# Shaping a nanobody against ErpA

On the iron-sulfur cluster insertion protein ErpA from Methanosarcinaceae, this nanobody covers a partly acidic helical face and a neighbouring, largely hydrophobic patch of strands.

Target sequence: MVTITDAAVAALNDVLEEQNKKDHYLRVFIAGIGCSGPSFGLALEDKVNETDKTTEVGATKVIYDVELEKTVENLVIDYIDNEMGTGFVIEDPTAEPCGGGCAGCH

Starting nanobody: QVQLVESVGGLVQPGDSLRLSCAASGPGFRFYSFAWFRQVPGKEREFVSHISTRGIANYADSVEGRFTISRDSAKRTVYLQMNTLAPEDTAAYYCAAALLLAGEATEPEEFESWGQGTLVTVSS

This is the structural model for those sequences.
């Protein structure tokens, strides 16, 4: 089950209010494929397709293509606001690290 | 919906530098990602650079190492620093925005808002 932190829920509510998109869903999608596996994107959409799966994480409505079910099931959606960066972060904490070129990687 | 206005471009010589800016008006600047595209008449828009909401930049191979995209939340502005310009960089440059909370975007169809474009000419 995809999870969303309290910080991310708060930020999402802000964007939904600021953009007047309270009716929208949070779409999780594959933004690209890298050495460590897929990278993920988050977007707001007002439509659910026949191939989409919809789930509620707390008060947040999350959608993704059903083919991604296994890919997204362990994802954590967070929001950071610090000197290292500001914005949404989406990661799979169970993903295996990239093995190539990694000295001391274990 | 965010509205985008690019700075005036220019005519420069090969090897020169030029900095474009893109002013974004409307709520929620921090939740938008931004990109620069360019277009030569008769061709499709070409991806130049993208900067995520977190400030993570991506570049087309043709400009990597020469161009730098940045964003300034206080000024609600996106920049494209173009160094070592060459005649092949001549194009209309467009700023684009997507309400993409995380991830990167490189295809024109992914962007919901566009500037009107600004011409950059590098003499041959």

The binder's CDR1 loop meets the target helix around D14, E18 and Q19, while CDR3 pairs with the target backbone at L42. Numbering is sequential along each chain and follows no antibody scheme. Each trial is compared with the parent sequence, the best design so far. All structures and outcomes here are a model's predictions, plausible but untested by experiment.

## Trial 1: F31→T/R54→Q

Problem: What do smaller, neutral polar residues do in CDR1 and CDR2?

Solution: The modelled interface deteriorates, and no reliable pose emerges. In the parent sequence, binder F31 rests against target D14, V15 and F88, and binder R54 against target G87 and V89. Shorter side chains may give up that packing.

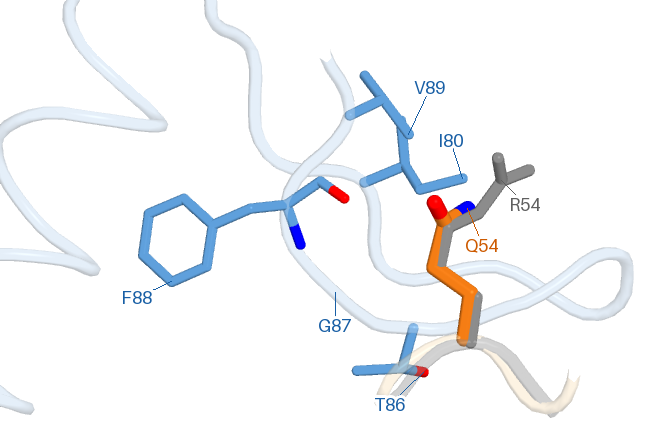
R54→Q near target G87 and V89, with the old side chain gray, the new one orange and target residues blue. The close-ups each come from a single predicted structure, whose polar contacts are dashed; the discussion ignores those that don't recur across predictions.

## Trial 2: P27→D/G28→R/Y32→F

Problem: How does CDR1 respond to gaining two charges and losing a hydroxyl?

Solution: The modelled interaction gets weaker. Before the change, the binder's P27 backbone and Y32 both hydrogen-bond to target Q19. The variant's placement is uncertain, so the fate of those bonds is unknown.

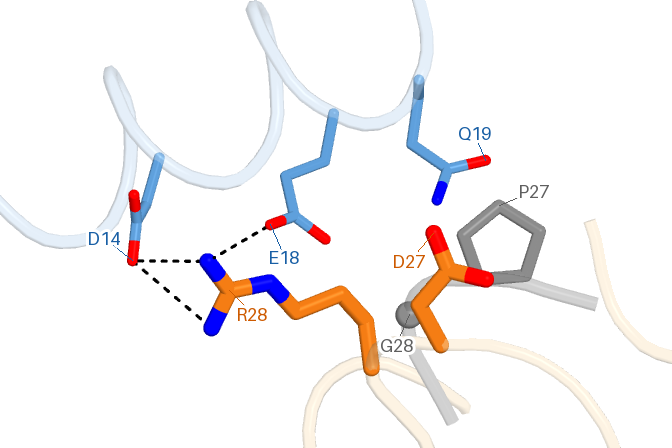
G28→R and P27→D beside target D14, E18 and Q19.

## Trial 3: G28→S/N58→H/E107→N

Problem: What follows from one polar replacement in each binding loop?

Solution: The modelled interface improves greatly, and this becomes the parent sequence. Binder G28 only grazes target E18 and Q19, whereas serine hydrogen-bonds to both, although binder P27 loses its backbone bond. Binder positions 58 and 107 make no steady contact, so serine is the likeliest contributor, though it is not tested alone.

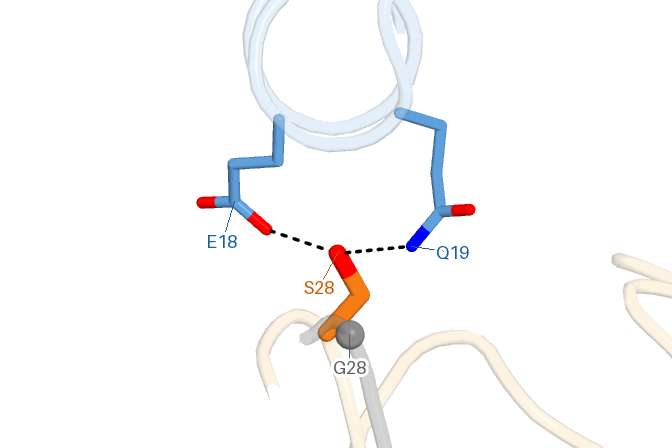
G28→S beside target E18 and Q19.

## Trial 4: S28→K/A102→K

Problem: Do lysines suit these small positions in CDR1 and CDR3?

Solution: They are expected to reduce affinity sharply, and no dependable pose is found. The serine that bonds to target E18 and Q19 is gone, and lysine may be hard to bury where binder A102 meets target G41 and L42.

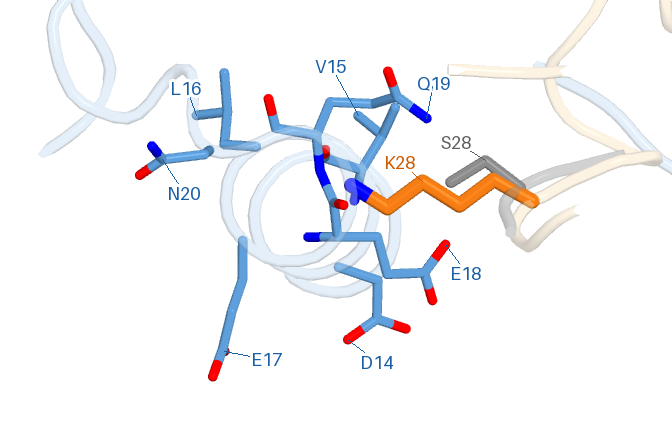
S28→K, laid onto the earlier design's pose, near target E18 and Q19.

## Trial 5: A98→V/A102→L

Problem: What happens when two CDR3 alanines grow into larger hydrophobic residues?

Solution: The modelled interaction gets stronger, and both replacements carry forward. Binder L102 keeps alanine's contacts, including the backbone bond to target L42, and also reaches target F40, V89 and I90. Covering this nonpolar surface plausibly outweighs the lost contact between binder L99 and target L44. Binder V98 has no lasting target contact.

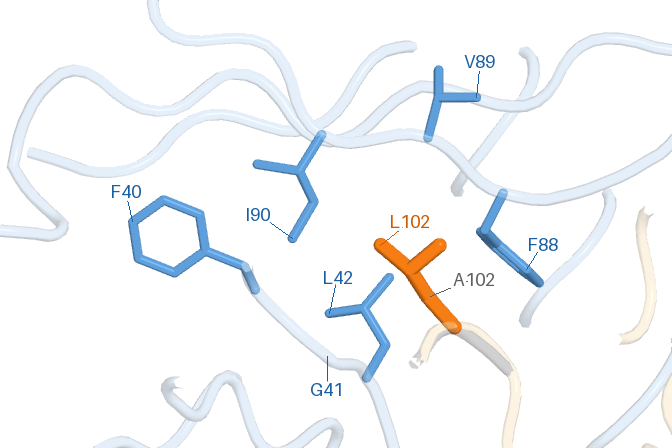
A102→L among target F40, L42, V89 and I90.

## Trial 6: P27→D/F31→W/L102→R

Problem: How do two new charges and a larger CDR1 ring fare?

Solution: The modelled interface deteriorates badly, leaving the pose unresolved. Arginine probably clashes with the nonpolar surroundings of binder L102, though losing proline's rigidity or enlarging binder F31 against the target helix may also matter.

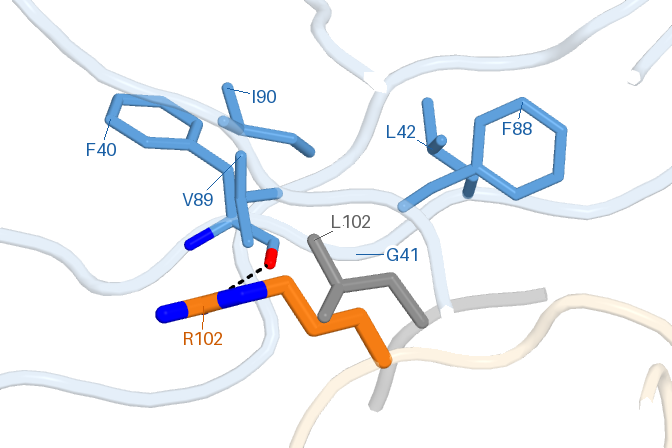
L102→R near target F40, L42 and I90.

## Trial 7: R30→K/L99→F/L101→P

Problem: What comes of a lysine in CDR1 and two cyclic side chains in CDR3?

Solution: A large drop in affinity is predicted, with no trustworthy pose. Proline lacks the amide hydrogen that binder L101 may need for pairing with target L42. The salt bridges from binder R30 to target D14 and E18 could suffer too.

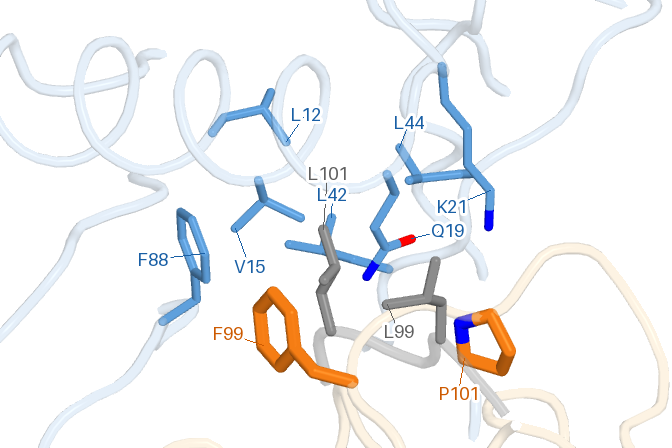
L99→F and L101→P near target Q19, K21, L42 and F88.

## Trial 8: S28→L/R54→D/L102→V

Problem: What is the effect of a greasier CDR1, a reversed CDR2 charge and a shorter CDR3 side chain?

Solution: The modelled interaction gets much weaker. Binder L28 lies against the helix without serine's hydrogen bonds, and binder D54 leaves target G87 and V89. Binder V102 gains target F88 but loses F40 and I90. A new backbone bond from binder L99 to target L44 apparently cannot compensate.

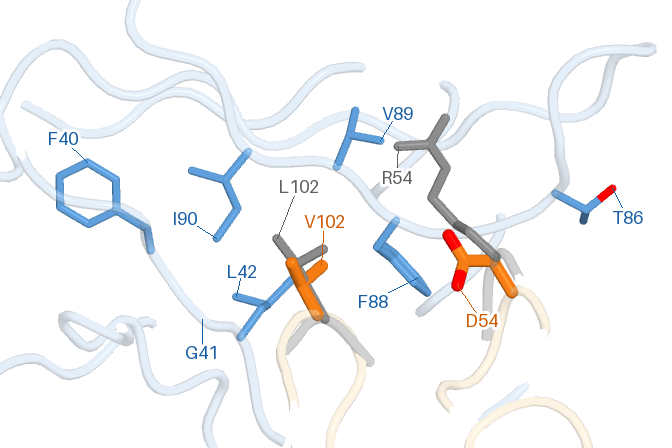
L102→V and R54→D near target F40, T86, V89 and I90.

## Trial 9: Y32→F/G55→A/E104→I

Problem: What if all three loops become less polar?

Solution: This is expected to enhance affinity, and it becomes the parent sequence. Binder F32 still leans on target Q19 without tyrosine's hydrogen bond, and binder P27 gains contact with target E18. Binder positions 55 and 104 make no steady contact, so the interface offers no clear explanation.

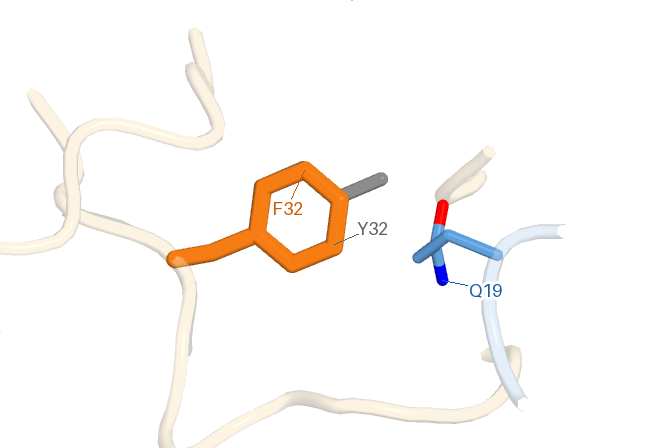
Y32→F beside target Q19.

## Trial 10: L100→K/L102→V/G103→S

Problem: How does a more polar CDR3 with a shorter residue 102 perform?

Solution: The modelled interface deteriorates markedly. Binder K100 keeps leucine's contact with target F29, and binder S103 joins it, but binder V102 loses target F40, V89 and I90. Reduced hydrophobic burial is a likely cause.

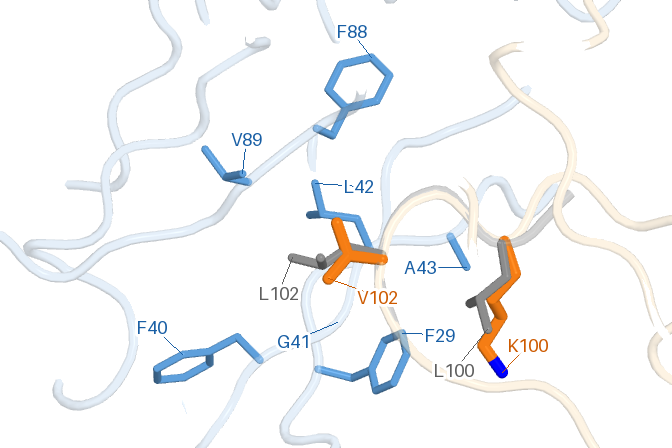
L102→V and L100→K near target F29, F40 and L42.

## Trial 11: L101→Q/L102→A

Problem: What do glutamine and alanine do in place of adjacent CDR3 leucines?

Solution: They make the modelled interaction far weaker. Both backbone bonds to target L42 disappear, binder Q101 only brushes the surface, and binder A102 retains just target I90. The leucines may hold the loop in position for backbone pairing.

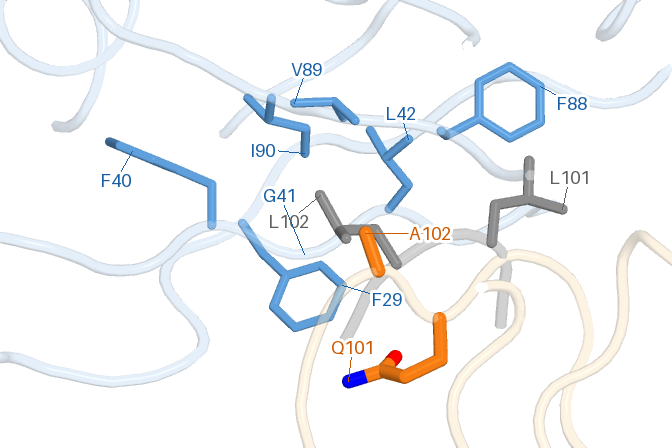
L102→A and L101→Q near target L42, F88 and I90.

## Trial 12: P27→L/S28→R/L102→V

Problem: How do bulkier CDR1 residues combine with valine in CDR3?

Solution: The combination is expected to reduce affinity substantially. Binder R28 forms a salt bridge with target E18, but the hydrogen bonds from binder positions 27 and 28 to target Q19 vanish. Valine again falls short of target F40 and I90.

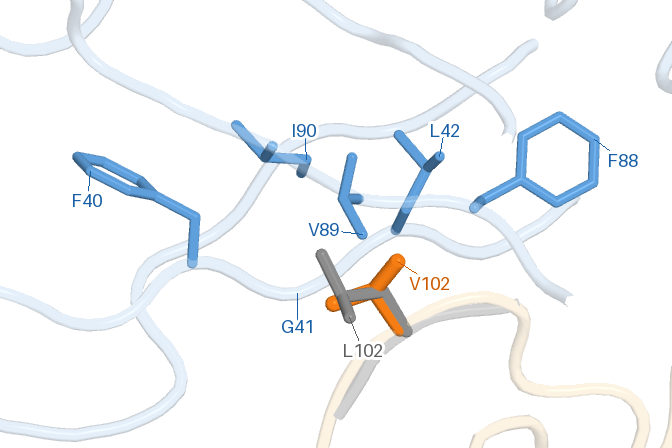
L102→V among target F40, L42, F88 and I90.

## Trial 13: L101→Y/L102→G/G103→I

Problem: What happens when bulk is redistributed along CDR3?

Solution: The modelled interface deteriorates severely. Binder Y101 keeps the backbone bond but trades packing against target L42, L44 and F88 for target F29. Binder G102 and I103 hardly reach the target, so the patch under the former L102 is probably left uncovered.

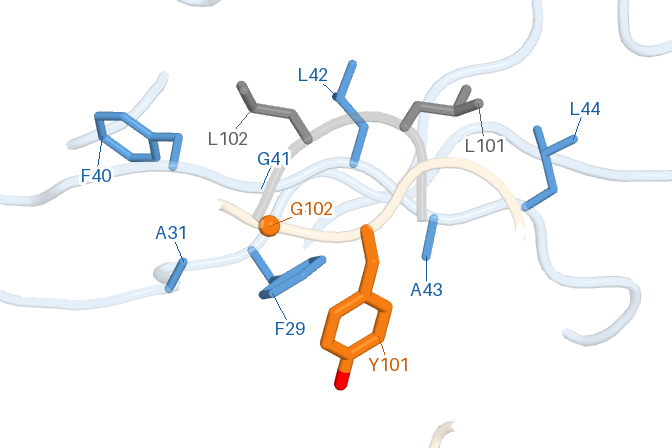
L102→G and L101→Y near target F29, L42 and L44.

## Trial 14: T53→K/L102→F

Problem: Does an aromatic ring in CDR3, with lysine in CDR2, suit the site?

Solution: The modelled interaction gets considerably weaker, and the binder cannot be placed reliably. Phenylalanine may be too broad for leucine's niche, although lysine at binder position 53, near target T86, could also be responsible.

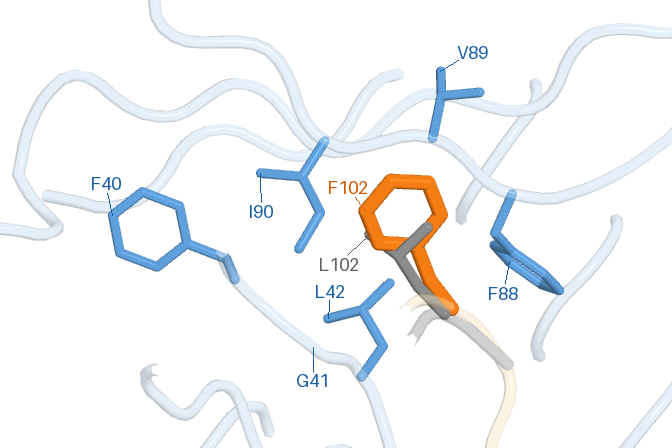
L102→F near target F40, V89 and I90.

## Trial 15: R30→K/L100→I

Problem: What do conservative replacements in CDR1 and CDR3 change?

Solution: Predicted affinity falls steeply. Binder K30 loses arginine's salt bridges to target D14 and E18, while binder I100 still contacts target F29. Arginine's broad guanidinium group may span the two acids better, though isoleucine's branching could also disturb CDR3.

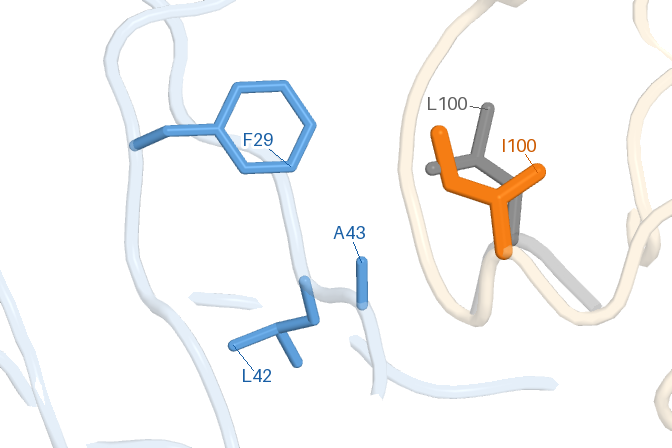
L100→I beside target F29, L42 and A43.

## Trial 16: F31→W/T53→L/L99→E

Problem: How do larger residues in CDR1 and CDR2 fare with an acid in CDR3?

Solution: The modelled interface deteriorates greatly. Binder W31 hydrogen-bonds to target E18, and binder E99 pairs with target K21 but leaves target V15. Meanwhile, binder P27 loses its hold on the helix, suggesting that the new polar contacts come at the expense of the surrounding fit.

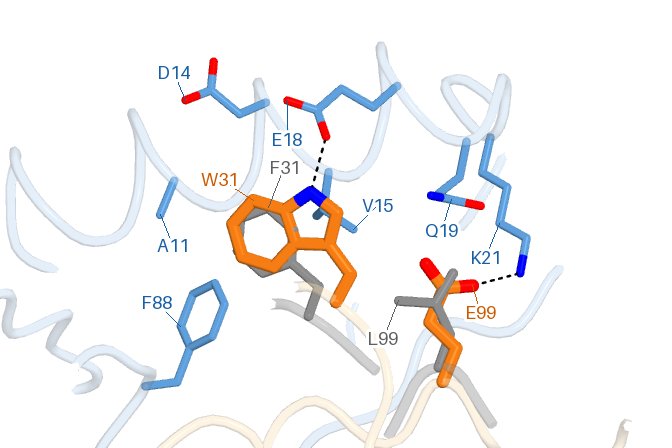
F31→W and L99→E near target V15, E18, K21 and F88.

## What ErpA wants from a binder

The best design comes from trial 9 and carries G28→S/Y32→F/G55→A/N58→H/A98→V/A102→L/E104→I/E107→N. Its interface is confidently modelled and predicted to be far better than the starting one.

Final nanobody: QVQLVESVGGLVQPGDSLRLSCAASGPSFRFFSFAWFRQVPGKEREFVSHISTRAIAHYADSVEGRFTISRDSAKRTVYLQMNTLAPEDTAAYYCAAVLLLLGIATNPEEFESWGQGTLVTVSS

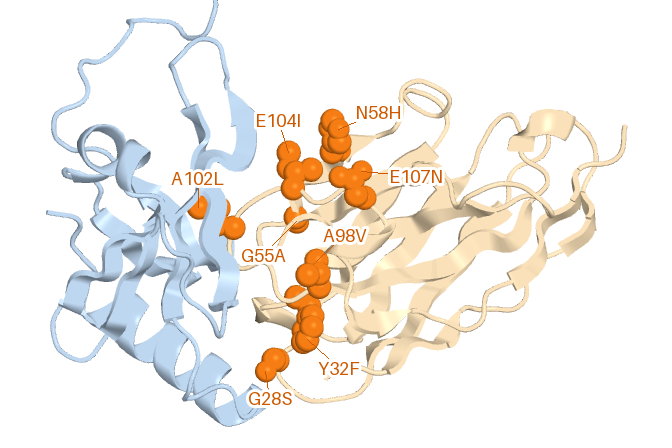
The whole final complex, with the target pale blue, the binder pale orange and side chains that differ from the start as orange spheres.

On the target strands, the predictions favor leucines at binder positions 101 and 102, which pair with the backbone of target L42 and cover the hydrophobic surface around it. Beside them, binder L100 meets target F29, and binder R54 lies against target G87 and V89. On the helix, they favor a small hydrogen-bonding serine at binder position 28, arginine at 30 for target D14 and E18, and nonpolar packing from binder F31 and L99.

Because the replacements come in groups, single-position lessons remain inferences. Still, the predictions argue against charged, aromatic or smaller residues at binder position 102, long side chains at 28, and changes that disturb the backbone pairing of CDR3.